# Reviewing a minibinder for lysine-specific demethylase 6A

A tryptophan stands out at this site on lysine-specific demethylase 6A from Polyphaga, a largely helical surface lined with tyrosines, phenylalanines and leucines. The binder has 70 residues and meets the site with its first and third helices. All structures and binding effects here are computed, not measured, and may be mistaken.

Target, possibly a single domain: MSKTTSRAEDTDDISMTAQELHVLSELDSRQYGFLLLNLPENSKKKALVQKAVKYLQMMVVQARRQQKVQNENEPNNCQMKNISIDPKTWVKLGHFHLLLEDYRKALSAYQMFYKTQAENHWQDTTFLYGLGLVYFHFNAFQW

Starting binder: SLSEEQKINLKKAEDFMTELLERFKLSEEAIEMAREFIREARKAETEEELKKASELFKKAFEKIMEELDN

In silico complex, binder last:
């Protein structure tokens, strides 16, 4: 798939190969401390994770814009379903930010997952592990 | 003494540990480790006490995650 993917949104278009998506699909909080993205030998994988963060953040921004427009057009009535983001978007953002050692952004993303999945988040052990690592980090590095 | 931000972060860690204890059936060892952290977190007023609480959090949290993986 080396052809140009021309789309209506040409600016900031982010594309990923199937292999890149596969690599990303295997990354979660459990690699923290083992996959050291800030080492020079991991610079390629770090760039891939940073690209994934930008992609997911763009999806979140677009979903929020569409939800805002819809709320203004349909203030009540069956507007609930439509532009919802895949719930796993937040936990993936949390994992990627954690692996990049962006702890405040990881916390923010994990907290959004907690809010949007209040009954199901306790079943996701990689989420629990990532959130705990973030809380530990904030308490360990404030001296 | 601890800053307001440090107190907030320590309280968040305490609440998280409390929720783990409420949600999961854990061994007596994990429960006691978690309770030890909570006791130290509640009385921590200095940076040294914060360090002690942080180490206890890490030990309890690692034990709990090991049990949840099984």

Each design is compared with the incumbent, the best so far. R30 and residues numbered above 100 belong to the target, and all others to the binder.

## F57→R/F61→M/L68→F

All three positions lie in helix 3. F57 rests on G132 and F136, F61 covers Y129 and G132, and L68 grazes L128.

Basically, these replacements push predicted binding sharply downward, and the incumbent stays. No reliable bound arrangement emerges. Glycine has no side chain, so G132 leaves room for the two rings. Losing both and introducing a charge is a plausible cause, though no replacement is isolated.

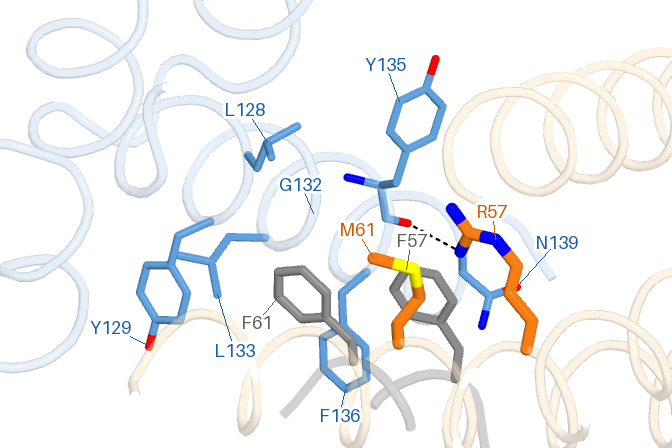
F57→R and F61→M near target Y129, G132 and F136, with old side chains gray, new ones orange and target residues blue. These views use one predicted model apiece and draw its polar contacts as dashes; some don't hold up in repeat predictions, and the text doesn't count them.

## K12→Q

K12, in helix 1, lies against Y135.

With K12→Q applied, predicted binding is enhanced, and this design becomes the incumbent. Q12 keeps the same partner. A neutral amide may sit beside the ring more comfortably than a charged amine, but the contacts do not settle the reason.

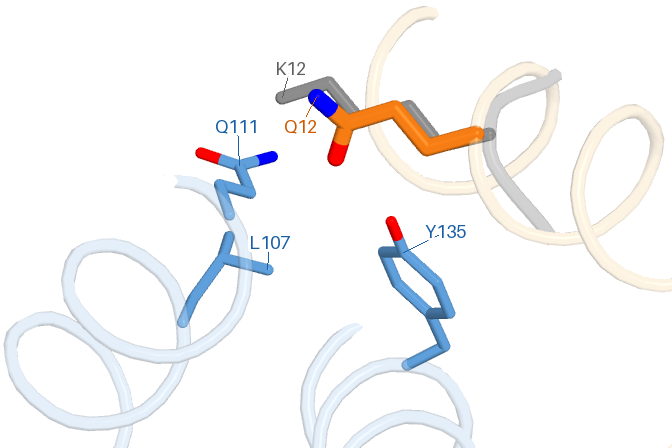
K12→Q with target L107, Q111 and Y135.

## K58→M

K58, in helix 3, leans on F136.

With K58→M, the binder's computed affinity rises greatly, and the replacement is carried forward. M58 also meets F136. Methionine offers similar reach without a charge to strip of water, which probably suits this nonpolar ring.

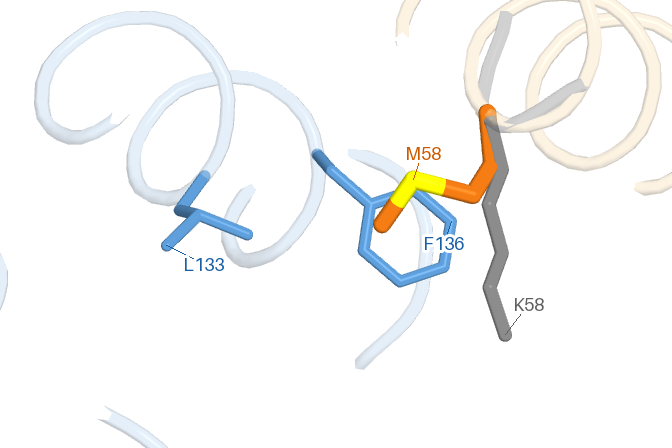
K58→M with target L133 and F136.

## Q12→Y/F24→Y/L68→M

Q12 contacts Y135, and F24, in the loop after helix 1, sits against W122 and L128. L68 brushes T125 and L128.

Basically, this trio pushes modelled binding far downward and is discarded. Y12 still meets Y135, and M68 remains marginal. Y24 stays on W122 and hydrogen-bonds to its backbone, but loses L128. These modest shifts do not clearly explain so large a drop.

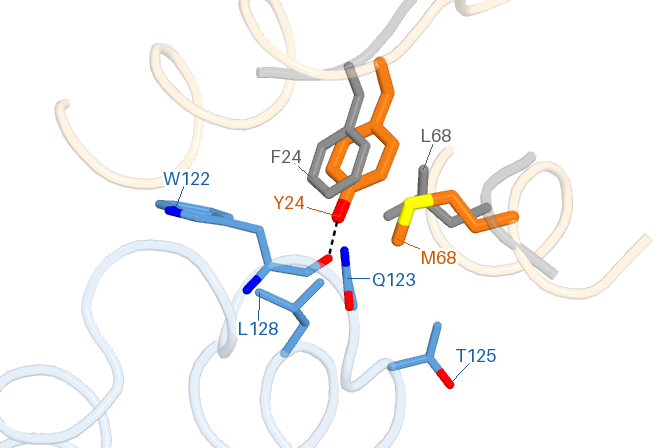
F24→Y and L68→M near target W122, T125 and L128.

## F16→K

F16 reaches from helix 1 to L128, L131, G132 and Y135.

With F16→K applied, predicted binding is severely reduced, so F16 stays. The model cannot place the variant with confidence. Lysine likely fails to replace the ring's broad surface while bringing charge into a hydrophobic patch.

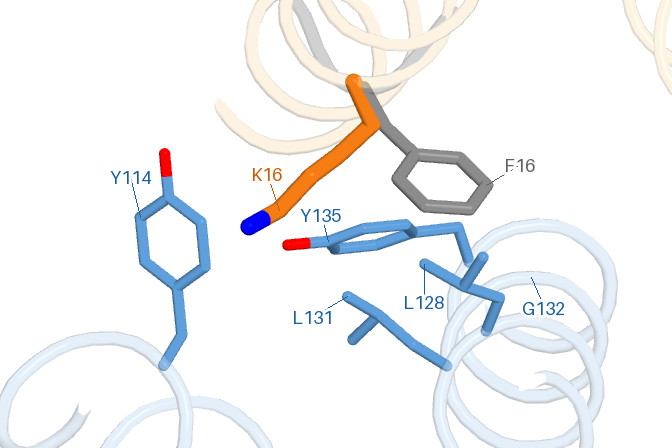
F16→K, laid onto the earlier design's pose, with target L128, L131, G132 and Y135.

## L21→I/R23→H/F24→H

L21, in helix 1, has no lasting target contact. R23 forms a salt bridge with E119 and touches W122, while F24 meets W122 and L128.

With these replacements, expected affinity rises, and all three enter the incumbent. I21 remains off the interface. Both histidines lie against W122, and H24 hydrogen-bonds to its backbone, while the E119 bridge and the contact from position 24 to L128 disappear. Compact polar rings may suit the tryptophan. However, Y24 makes that bond in a poorer design, and no single replacement can take the credit.

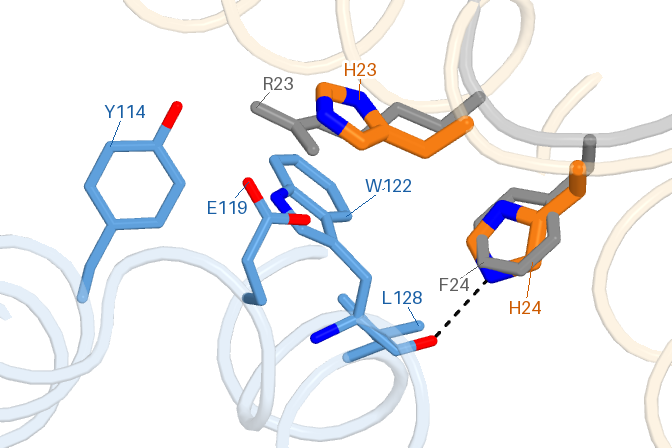
F24→H and R23→H near target E119, W122 and L128.

## F61→M

F61 spans L128, Y129 and G132.

Basically, F61→M pushes predicted binding steeply downward and is not kept. M61 only skims those residues. Elsewhere, A13 gains contact with Y135 and F16 with L128, but M65 leaves T125 and N9 loses its backbone hydrogen bond with N139. A flexible chain apparently cannot fill the ring's space, and the interface seems to shift in response.

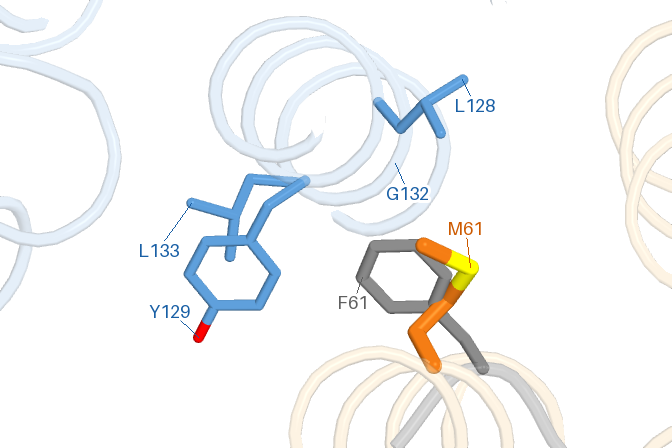
F61→M with target L128, Y129, G132 and L133.

## E47→L

E47, in helix 3, rests against F141 in a target loop.

With E47→L applied, computed binding is reduced, and the incumbent holds. L47 loses F141 and only grazes W143. Added hydrophobicity probably offers little when the side chain finds no surface to cover.

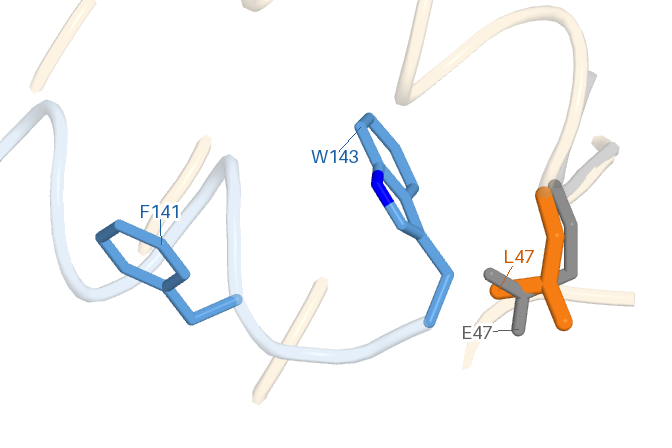
E47→L with target F141 and W143.

## Q12→E/A13→S/F16→I

Along helix 1, Q12 meets Y135, A13 lightly touches Y135 and N139, and F16 covers L131, G132 and Y135.

With this set, predicted affinity falls heavily, and none of it is retained. No dependable complex is found. Losing the F16 ring is the leading suspect, given the lysine result, but the new charge at 12 or hydroxyl at 13 could contribute.

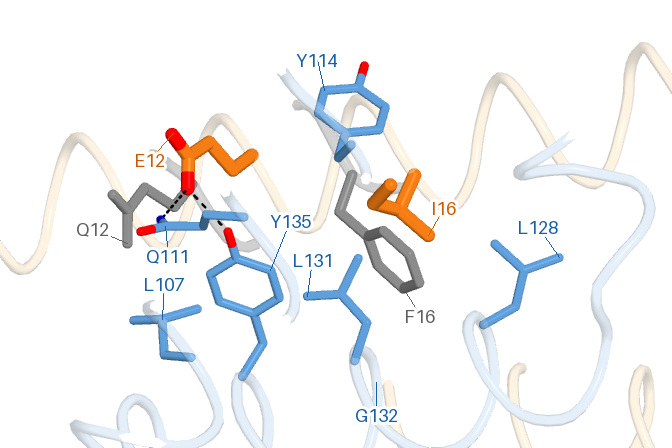
F16→I and Q12→E near target L131, G132 and Y135.

## E22→K

E22, in helix 1, has no steady partner on the target.

Basically, E22→K pushes predicted binding nowhere, and the incumbent is unchanged. K22 finds no partner either, which likely explains why reversing the charge is tolerated.

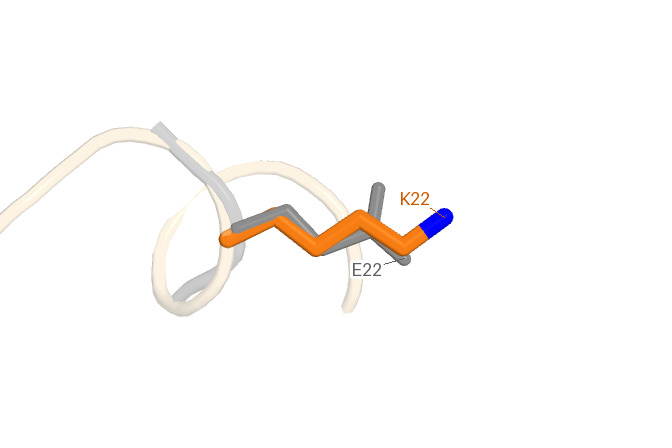
E22→K, with no target residue close enough to draw.

## E19→L/H23→M/D69→Y

E19 and H23 both contact W122. D69, at the end of helix 3, forms a salt bridge with R30.

With these replacements applied, modelled binding is greatly reduced, and the design is dropped. Its placement on the target is uncertain. Tyrosine cannot preserve the charge pair, and two neighbors of W122 change at once, so either region could be responsible.

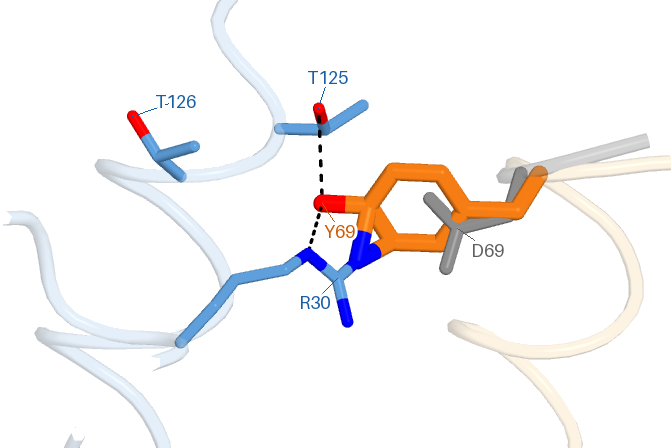
D69→Y with target R30, T125 and T126.

## S54→W

S54, in helix 3, hydrogen-bonds to the backbone of N139.

With S54→W, computed affinity falls sharply, so serine stays. W54 presses against N139 and A140 without that bond. N9 and L10 lose their backbone hydrogen bonds with N139, and N9 leaves F138, although it makes a different bond and contact with N139. The bulky indole likely disturbs a closely fitted polar network.

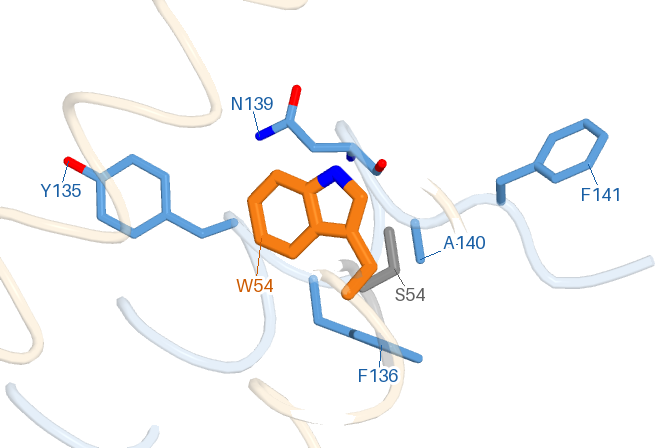
S54→W near target F136, N139 and A140.

## E40→A

E40 lies in helix 2 without a persistent target contact.

Basically, E40→A leaves expected binding about level and is not adopted. A40 is equally uninvolved, consistent with a position outside the interface.

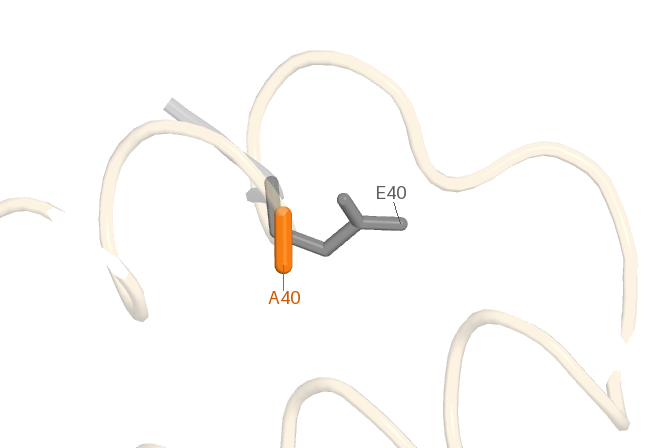
E40→A, with no target residue near enough to show.

## L10→Q/E47→D/M58→F

L10, in helix 1, makes a backbone hydrogen bond with N139. E47 contacts F141, and M58 contacts F136.

With this combination applied, predicted binding is roughly maintained, and the incumbent remains. Q10 only brushes N139, D47 moves to W143, and F58 stays against F136. Position 58 may accept either nonpolar side chain, although gains and losses could be cancelling.

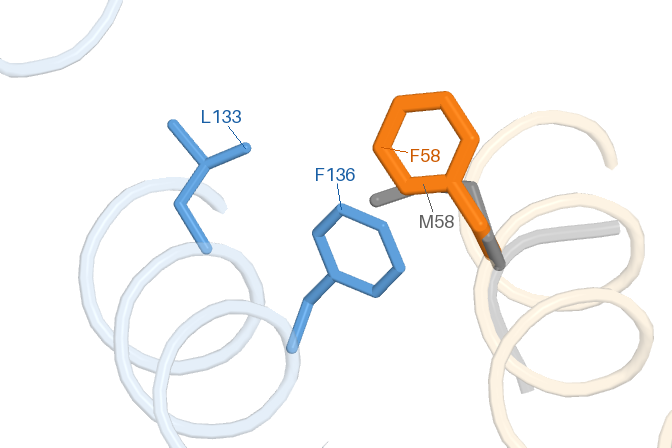
M58→F with target L133 and F136.

## H23→G/H24→Y/D69→N

Both histidines rest on W122, with H24 bonded to its backbone. D69 pairs with R30.

With these replacements, modelled affinity falls a long way, and they are set aside. The model gives no trustworthy docking. Glycine removes a side chain from W122 and may loosen the helix, tyrosine adds bulk, and asparagine removes the charge facing R30. Their effects cannot be separated.

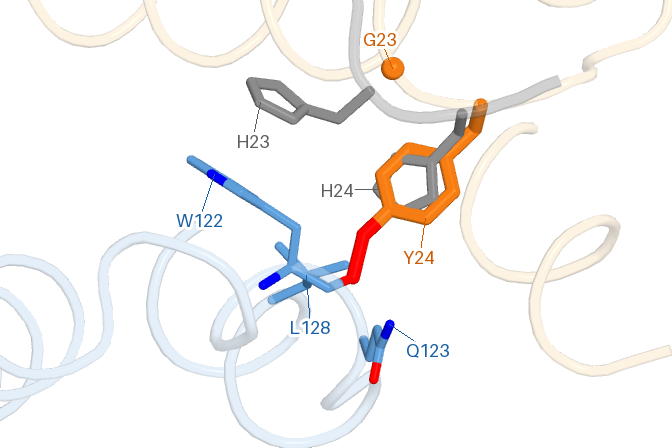
H24→Y and H23→G near target W122, Q123 and L128.

## L10→Q/H23→L/F61→H

L10 has its backbone bond with N139, H23 meets W122, and F61 covers L128, Y129 and G132.

Basically, this group pushes predicted binding strongly downward, leaving the incumbent in place. No convincing bound structure results. Since Q10 is tolerated in another combination, suspicion falls on the other two, especially the smaller, polar ring at 61, where methionine also fares badly.

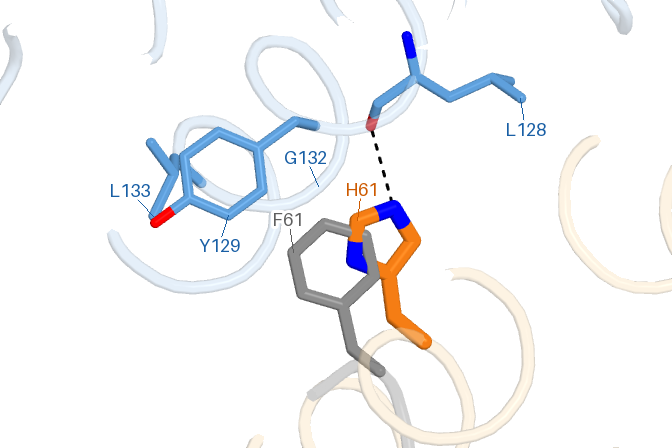
F61→H with target L128, Y129, G132 and L133.

## What the target asks of a binder

The best design carries K12→Q/L21→I/R23→H/F24→H/K58→M. Its predicted binding is far better than the starting binder's, and its interface is modelled with confidence.

Final binder: SLSEEQKINLKQAEDFMTELIEHHKLSEEAIEMAREFIREARKAETEEELKKASELFMKAFEKIMEELDN

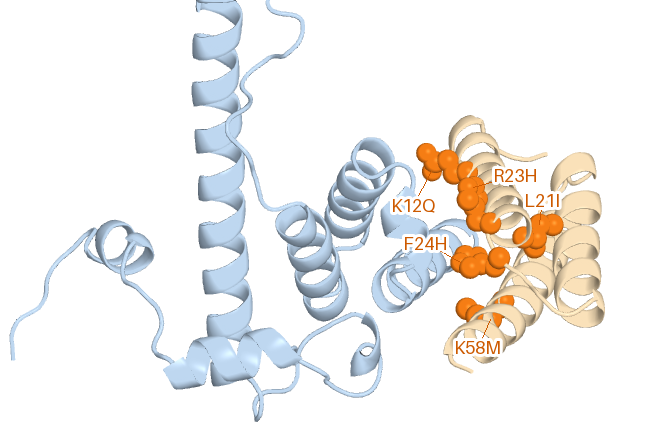
The whole final complex, with the target pale blue, the binder pale orange and side chains that differ from the start as orange spheres.

The predictions favor phenylalanines at binder positions 16, 57 and 61, covering the surface around target G132. Single replacements support F16 and F61, while the case for F57 rests on its contacts and a combined change. Position 58 favors a nonpolar side chain against F136, and position 12 favors glutamine over lysine beside Y135.

Around that core, they favor a small hydrogen-bonding serine at 54 for N139, and glutamate over leucine at 47 for F141. Histidines at 23 and 24 beside W122, and an acid at 69 facing R30, look worth keeping, though all are tested only in combinations. Positions 22 and 40 appear tolerant. The changes to avoid, on these predictions, are charge in the hydrophobic center, loss of its rings, and bulk beside N139.